# Side chains at a nanobody interface with a SIP domain protein

The target is a SIP domain-containing protein from Citricoccus.

Target sequence: MSGASHFLFVGDHRDVELIARILATLPDTSYGQVFIEVPSDQCIVPIAAPQGMTVHWLLNSPQDAPAAPGDRALQALNAWAVEWMADHLTGHDLPYLMWVGCHGNLGVSERCRDLSAVNGELHLHHPHFH

Starting nanobody, numbered sequentially along its chain: QVQLVESGGGSVQPGGSLRLSCVVSGYTSRVASVGWFRQVPGKGLEWVSGIIRIFGVSYYADSVKGRFTISQDNAKNTVYLQMNSLKPEDTAMYYCAAELWYDPDLDEDVYWGKGTQVTVSS

Predicted starting complex, target first:
């Protein structure tokens, strides 16, 4: 499938506006997944996305540790990586374009580093500021 | 290594305009985004604006929306910040920064310029 890109967007409630703007720039043929962690279902908003993009809202649990936002998003990132990246153990030129927010969550940042360490040409952007 | 050099700072009266430039050199193919930040002495660093290169998305802090415009000229590896309707509270040292695609072999994935001073006073 030459030329196709598989997009992954991971964020928390602070990332919603930026993710929505990025999704609006994508071609209608785009494929992938969006995971957004929010503190309550009142934070869920309509997001326009290409038909091949699935938006998943993750509700933060009151019983979760009170670390920086992103623990649910990290779980989703881990599951996604197992599902989609396990078959690329030795590959280069991976088809993924990944944007991972959740600024300040150390677990998310460590996971992004681990993914990049084993996949040297992975297009993953994890911004430090927002 | 990525190097950034800002220019275009200076002194203007309220309501005036300035255009900052940030020339990026080095491993520019690894640069995922370029942003502008500002700092008033004794205060924390404030993000102002950013551009995500692969998506062509520009975004802004609420305090500058409608007044500031970030743009890029990829042929020159240069990012601009057009600042209009300047206010005294915009007075700060302005820095550009490049964020790279993650690379665990590098000690840093954010590179900073040395800054350019913007002063808005009557």
């Amino acid at each position: 499938m030459s030329g196709a890109s598989h997009f992954l967007f991971v964020g928390d409630h602070r990332d919603v506006e930026l993710i929505a703007r990025i999704l609006a720039t994508l071609p209608d043929t785009s494929y992938g997944q969006v995971f957004i962690e929010v503190p309550s279902d009142q934070c869920i908003v309509p997001i326009a996305a290409p038909q091949g993009m699935t938006v998943h809202w993750l509700l933060n649990s009151p019983q979760d540790a009170p670390a920086a936002p992103g623990d649910r998003a990290l779980q989703a990132l881990n599951a996604w990586a197992v599902e989609w990246m396990a078959d690329h153990l030795t590959g280069h030129d991976l088809p993924y374009l990944m944007w991972v927010g959740c600024h300040g969550n150390l677990g998310v940042s460590e996971r992004c580093r681990d993914l990049s360490a084993v996949n040297g040409e992975l297009h993953l952007h994890h911004p430090h500021f927002h | 290594q990525v190097q950034l050099v800002e220019s275009g700072g200076g002194s203007v009266q309220p309501g005036g305009s300035l255009r900052l430039s940030c020339v990026v050199s080095g491993y520019t193919s690894r640069v995922a985004s370029v942003g502008w930040f500002r700092q008033v002495p004794g205060k924390g660093l404030e993000w102002v604006s950013g551009i995500i290169r692969i998506f062509g998305v520009s975004y802004y802090a609420d305090s500058v929306k409608g007044r500031f415009t970030i743009s890029q000229d990829n042929a020159k590896n240069t990012v601009y910040l057009q600042m209009n309707s300047l206010k005294p509270e915009d007075t700060a040292m302005y820095y550009c920064a490049a964020e790279l695609w993650y690379d665990p072999d590098l000690d840093e994935d954010v590179y900073w310029g040395k800054g350019t001073q913007v002063t808005v006073s009557s």

All structures and outcomes here come from computational prediction, and real binding may differ.

## The CDR1 and CDR3 loops

Is the A32L variant predicted to be a stronger binder? No, it binds about as well in the model. The binder's Ala32, in CDR1, rests against target His125, and leucine does the same. Elsewhere, binder Ser33 loses its hydrogen bond to that histidine, and binder Ile52 leaves target Ile22. The starting design remains the reference, the best design so far, on which each round builds.

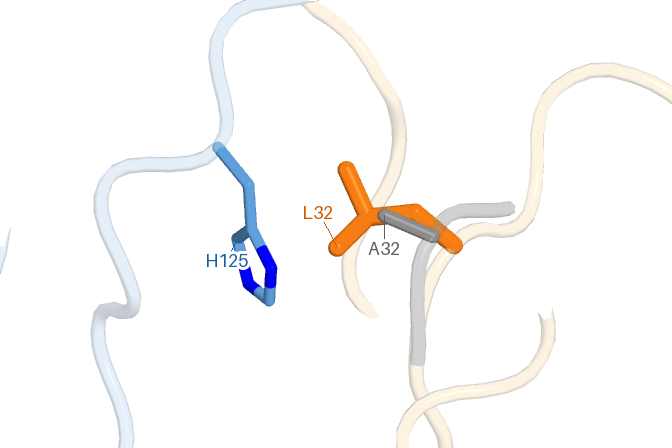
A32L beside target His125, with the old side chain gray, the new one orange and target residues blue. Each close-up shows one of several predicted models, with close polar atoms joined by dashes; the text goes by what most predictions agree on, which may be fewer bonds.

Does the Y102F variant retain less predicted affinity than the reference? No, it retains about the same. In CDR3, Tyr102 touches target Cys112, Arg113, Ser116, Leu124 and His126. Phenylalanine, which lacks the hydroxyl, keeps only Ser116, suggesting that tyrosine's wider contacts add little. The substitution is not kept.

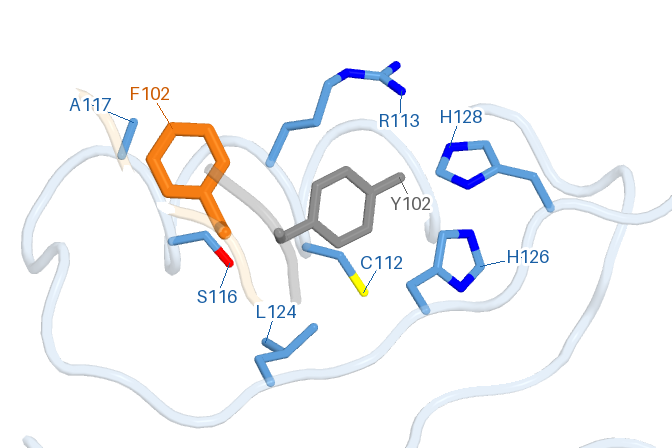
Y102F among target residues including Cys112, Arg113, Ser116, Leu124 and His126.

## CDR2 and the target's hydrophobic patch

What's F55L likely to do to binding? Likely diminish it greatly. The binder's Phe55 lies against target Phe9, on a strand, along with Ile22 and Leu26. With leucine, the model cannot place the binder reliably. Since leucine is also hydrophobic, the ring's size or flat shape probably matters.

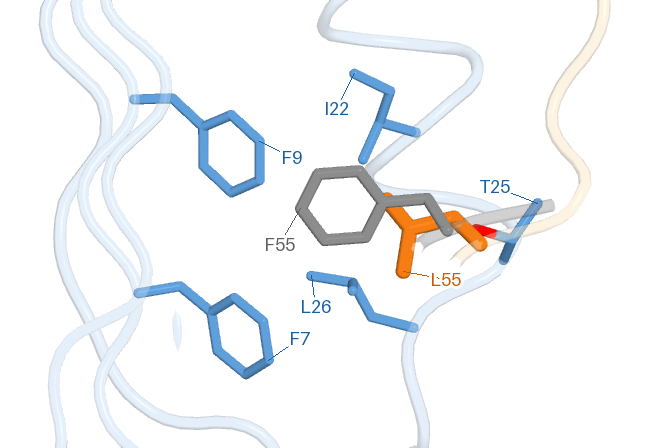
F55L with target Phe7, Phe9, Ile22, Thr25 and Leu26.

Is the V57K variant expected to bind the target worse? Yes, far worse. The binder's Val57 sits against Arg21 and Ile22 on a target helix, and the lysine variant has no dependable bound position. A long, positive side chain plausibly suits neither the like-charged arginine nor the nonpolar isoleucine.

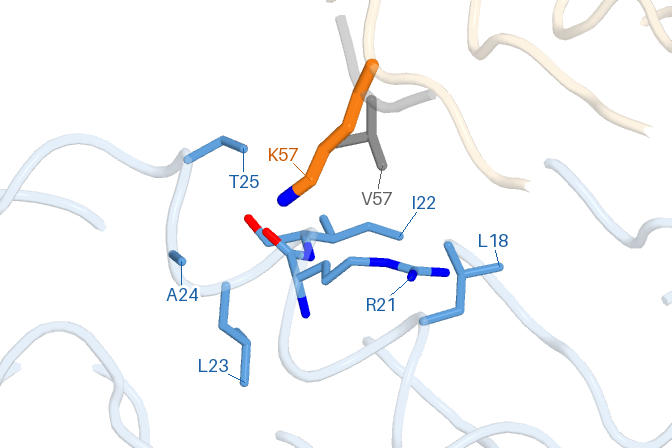
V57K laid onto the reference pose, near target Leu18, Arg21, Ile22 and Thr25.

Is the I52R+F55N+Y59R variant a stronger binder in the model? No, it's a much weaker one. In the reference, these CDR2 residues together cover target Phe9, Leu18, Ile22 and Leu26, whereas the variant yields no trustworthy complex. Charged and polar groups probably fit this greasy surface poorly, though no single substitution can be blamed.

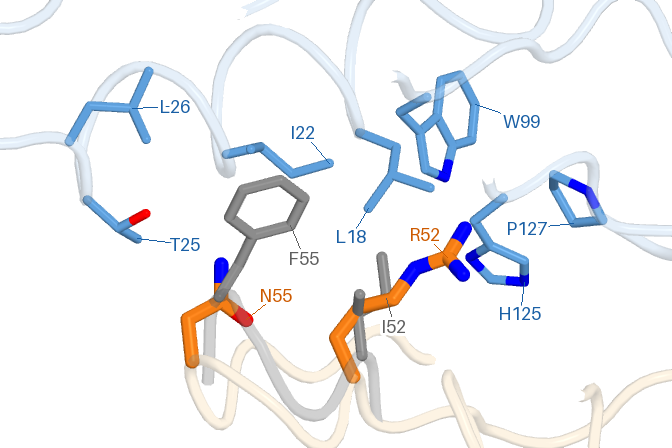
I52R+F55N laid onto the reference pose, near target Leu18, Ile22, Leu26 and Trp99.

Does the V57P variant retain less computed affinity than the reference? Yes, far less. Valine's packing against target Arg21 and Ile22 gives way to an uncertain binding arrangement. Proline adds no charge, but it restricts the backbone and removes an amide hydrogen, so it may distort CDR2.

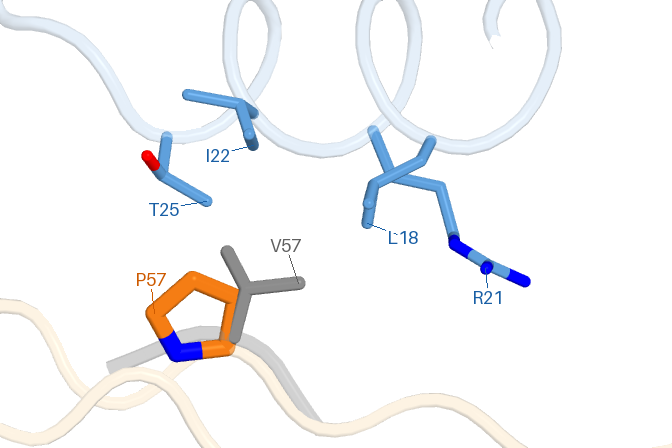
V57P laid onto the reference pose, beside target Leu18, Arg21, Ile22 and Thr25.

What's F55S likely to do to binding? Likely weaken it severely. Small, polar serine offers little to replace the ring against target Phe9, Ile22 and Leu26, and no reliable pose emerges. Together with the leucine result, this suggests that binder position 55 needs a large aromatic surface.

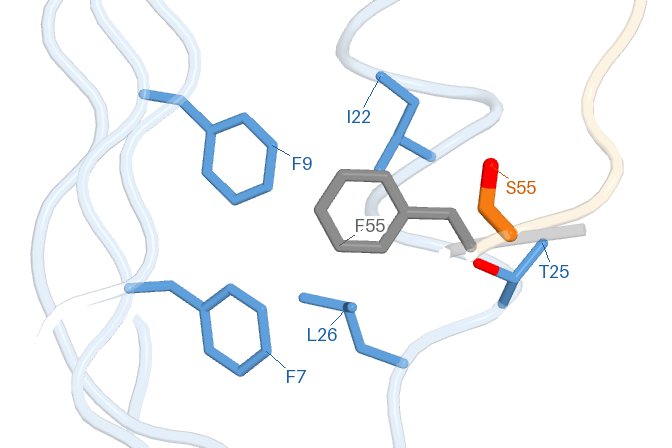
F55S with target Phe7, Phe9, Ile22, Thr25 and Leu26.

## CDR2 and CDR3 together

Is the I52R+F55I+Y102L variant predicted to bind worse? Yes, much worse. The original CDR2 pair meets the target's hydrophobic patch, while binder Tyr102 meets the helix carrying target Ser116. The variant's placement is too uncertain to assign contacts. Losing the Phe55 ring could be enough, so this round says little about leucine at binder position 102.

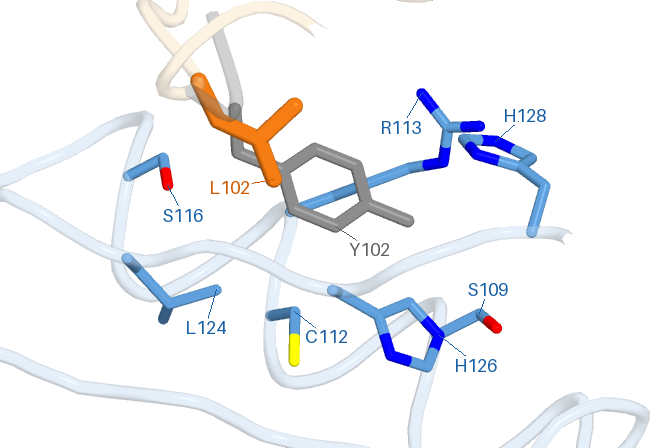
Y102L laid onto the reference pose, near target Cys112, Arg113, Ser116 and Leu124.

Is the F55R+Y102R+D109W variant expected to be a stronger binder? No, a far weaker one. Arginines replace rings facing target Phe9 and Arg113, tryptophan replaces an aspartate that only grazes target His128, and the model finds no convincing complex. Positive charge in the hydrophobic patch or beside target Arg113 may contribute, but the effects cannot be separated. The starting design is still the reference.

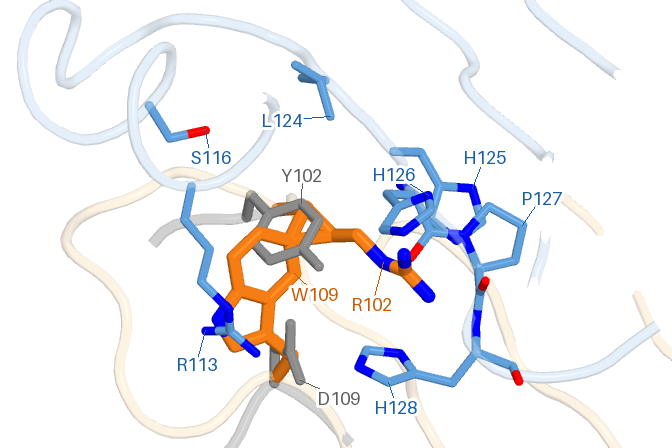
Y102R+D109W laid onto the reference pose, near target Arg113, Ser116, His126 and His128.

## CDR3 and the target's histidine-rich tail

Does the W101Y variant retain less predicted affinity than the reference? No, it holds more. Tyrosine keeps tryptophan's contacts with target His123, Leu124 and His125 and also touches Met1. Binder Arg30 gains a hydrogen bond to the backbone of target Leu122, and binder Val110 reaches target Phe129. Against this, binder Ser33 and Tyr59 lose their links to target His125 and Leu18, respectively. The smaller ring may let neighboring loops settle better along the tail. This variant becomes the reference.

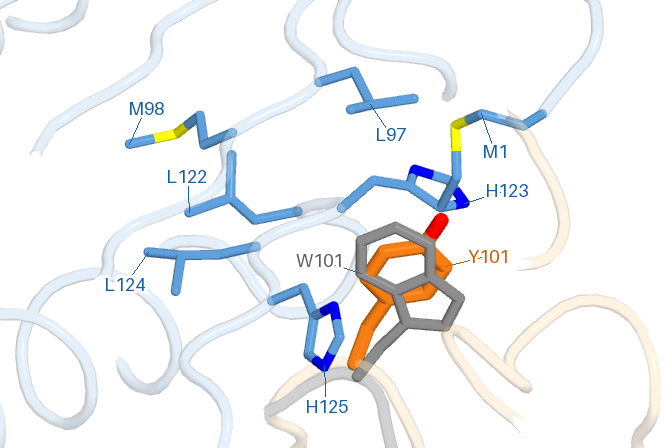
W101Y with target residues including Met1, Leu122, His123, Leu124 and His125.

What's Y102V likely to do to binding? Likely enhance it. In the current reference, Tyr102 touches target Cys112, Leu124, His126 and His128. Valine trades the histidines for target Arg113 and Ser116, keeps the backbone-to-backbone hydrogen bond with Leu124, and adds a bond from its own backbone to Ser116. Binder Ile54 loses touch with target Met1. A compact, branched side chain perhaps lets CDR3 approach the helix more closely. Y102V joins W101Y in the reference.

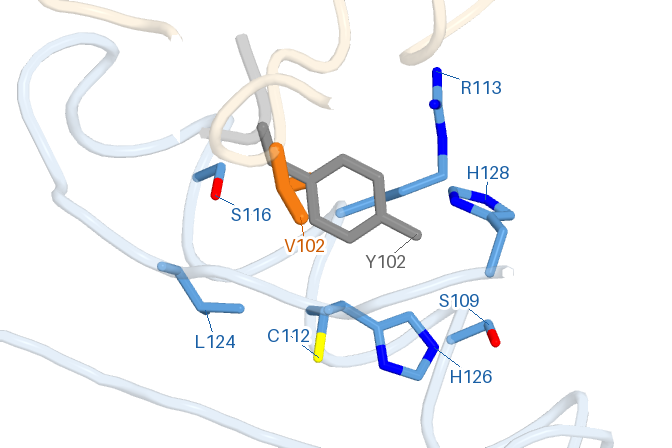
Y102V among target residues including Cys112, Arg113, Ser116 and Leu124.

Is the Y101K variant expected to bind worse? Yes, far worse. The binder's Tyr101 spans target His123, Leu124 and His125, but lysine retains only His125. Binder Arg30 and Glu99 lose hydrogen bonds to the tail, and binder Phe55 leaves target Phe7. Regained contacts with target Met1 and Glu17 do not compensate. A flexible, charged chain seems a poor substitute for a broad ring.

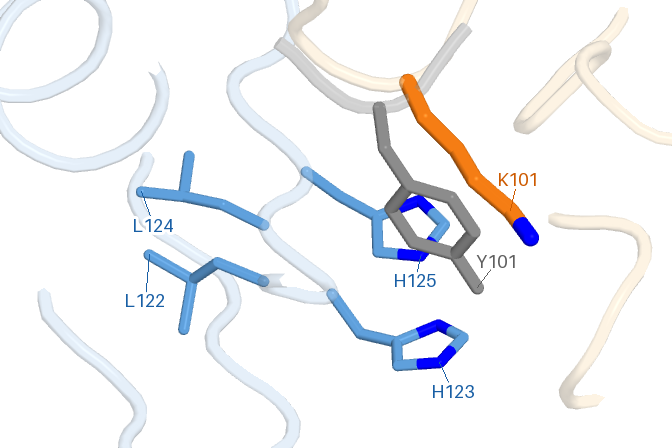
Y101K beside target Leu122, His123, Leu124 and His125.

## Across the target's strands, helices and tail

Is the I52F+D103S+L106D variant a stronger binder in the model? No, it binds about as well. Binder Phe52 keeps isoleucine's contacts with target Leu18 and Ile22 and extends to Trp99 and His125, while binder Tyr101 picks up target Leu97. CDR3 positions 103 and 106 at most brush the target, before or after. The added packing brings no evident net gain, and the reference stands.

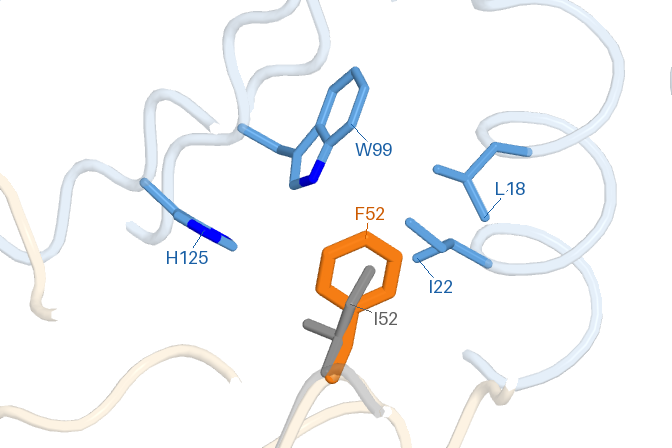
I52F with target Leu18, Ile22, Trp99 and His125.

Does the Y101Q variant retain less computed affinity than the reference? Yes, it retains less. Of tyrosine's target partners, glutamine keeps His123 but gives up Leu124 and His125. As with lysine, binder Arg30 loses its hydrogen bond and binder Phe55 leaves target Phe7, although polar links to target Glu17 and His128 appear. Glutamine is neutral, so the missing ring is probably the shared problem. Tyrosine stays.

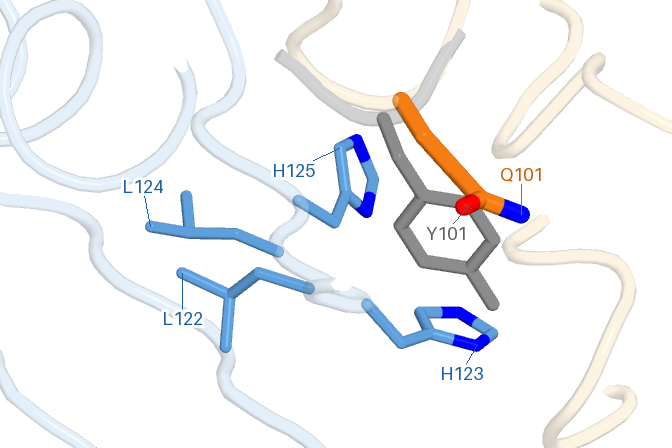
Y101Q beside target Leu122, His123, Leu124 and His125.

What's I54Y+S58G+V110T likely to do to binding? Likely enhance it. In CDR2, Ile54 touches only target Leu97, whereas tyrosine also reaches Met1 and Phe7 and hydrogen-bonds to the backbone of target Ala4. Binder Gly58 preserves a backbone hydrogen bond to target Arg21, and binder Thr110 still meets target Phe129. Elsewhere, binder Tyr101 gains target Leu97 and binder Asp109 bonds to target His128, while binder Glu99 loses packing against target His125. The contacts point toward Tyr54, but its contribution is not isolated. All three substitutions enter the reference.

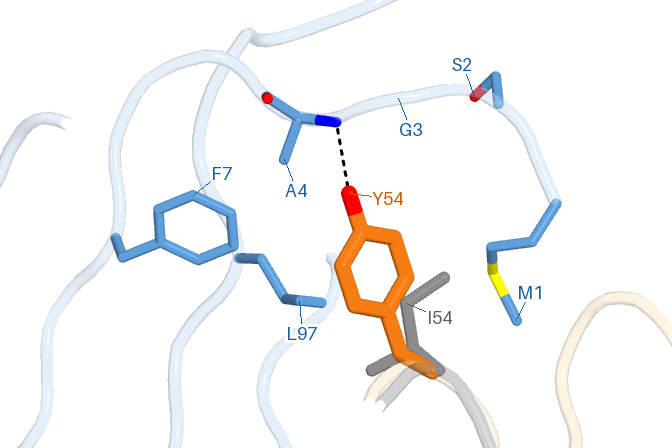
I54Y with target residues including Met1, Ala4, Phe7 and Leu97.

Is the R53W+E99F+V102Y variant predicted to bind worse? Yes, much worse. Binder position 53 makes no lasting contact with either side chain. Binder Glu99 hydrogen-bonds to target His125 and His128, whereas phenylalanine merely touches Phe129. Tyrosine at binder position 102 meets target Ser116 and Ala117 but lacks valine's backbone hydrogen bonds, and binder Pro104 leaves that helix. CDR3 appears to lose its seating, despite new contacts from the other loops, though the blame cannot be divided.

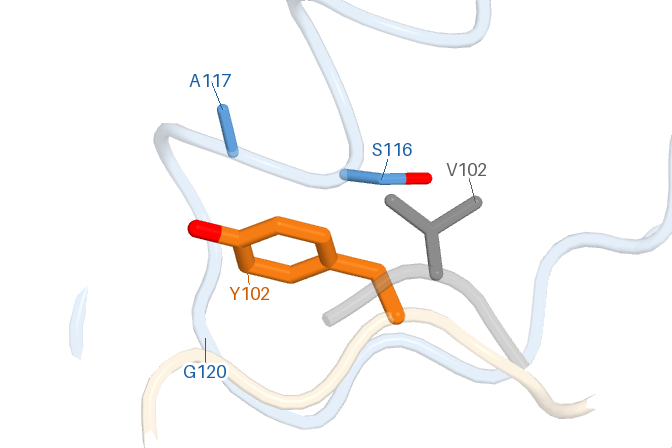
V102Y with the old binder laid onto the new pose, near target Ser116, Ala117 and Gly120.

Is the E99S variant expected to be a stronger binder? No, about equally strong. Serine hydrogen-bonds to and rests against target His125, while shedding glutamate's contacts with Pro127, His128 and Phe129. The contacts do not explain why this costs so little, though the shared bond to His125 may suffice. The reference keeps glutamate.

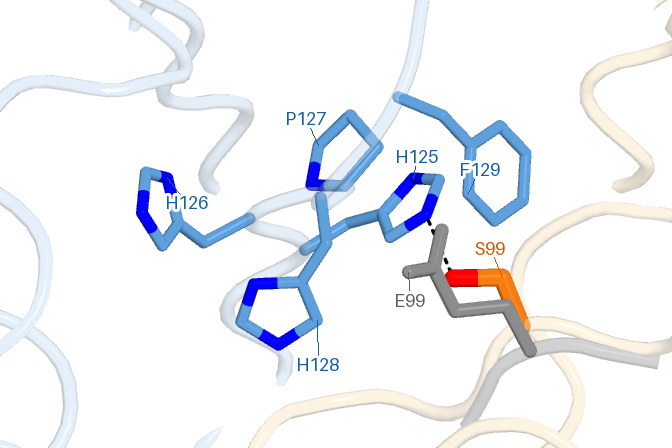
E99S along target His125, His126, Pro127, His128 and Phe129.

Does the V102I variant retain less predicted affinity than the reference? No, it retains about the same. Isoleucine keeps the packing against target Cys112, Arg113 and Ser116 and the backbone bond with Leu124. Its side chain meets target His126 instead of Leu124, and the hydrogen bond to Ser116 disappears. That bond therefore seems dispensable, with branched, nonpolar shape perhaps mattering more. Valine stays.

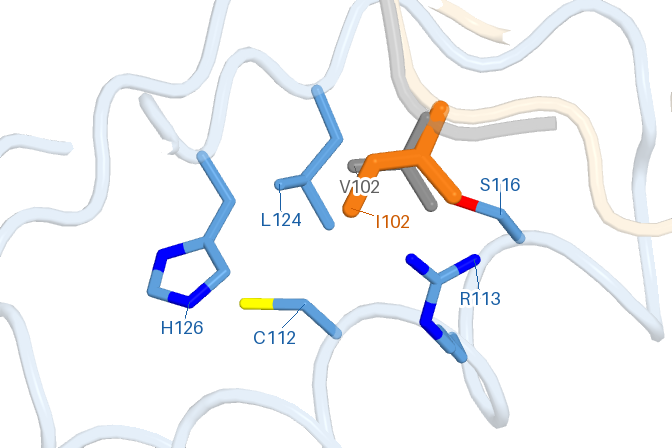
V102I among target Cys112, Arg113, Ser116, Leu124 and His126.

## The whole interface

The best design carries I54Y+S58G+W101Y+Y102V+V110T and is predicted to bind far better than the starting nanobody, with a confidently modelled interface.

Final sequence: QVQLVESGGGSVQPGGSLRLSCVVSGYTSRVASVGWFRQVPGKGLEWVSGIIRYFGVGYYADSVKGRFTISQDNAKNTVYLQMNSLKPEDTAMYYCAAELYVDPDLDEDTYWGKGTQVTVSS

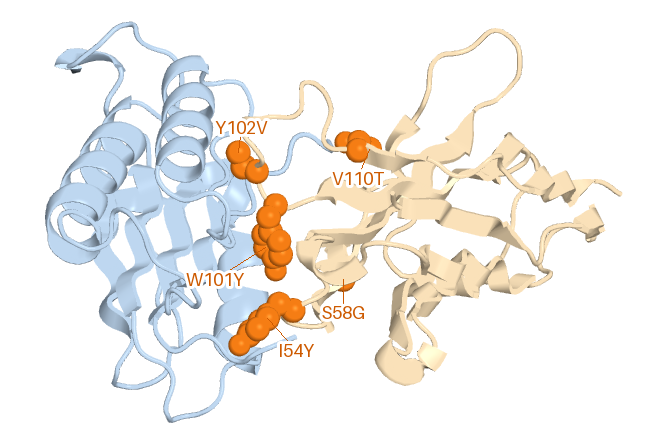
The final complex, with the target pale blue, the binder pale orange and side chains that differ from the start as orange spheres.

In CDR2, the predictions favor nonpolar coverage of the target's hydrophobic patch. They prefer phenylalanine at binder position 55 over leucine or serine, and valine at 57 over lysine or proline. Position 52 appears to accept isoleucine or phenylalanine. Tyrosine at 54, reaching the target's N-terminus, is favored in combination with binder Gly58 and Thr110.

In CDR3, they favor a ring at 101 against the histidine-rich tail, with tyrosine ahead of tryptophan, and valine or isoleucine at 102 against the neighboring helix. Position 99 accepts glutamate or serine, both able to hydrogen-bond to target His125. Binder framework residues Phe37, Trp47 and Lys65 also meet the target, but their importance is untested.

Above all, the predictions favor keeping charged or small polar side chains away from the binder's main packing positions, and choosing a shape that fits over simply adding contacts.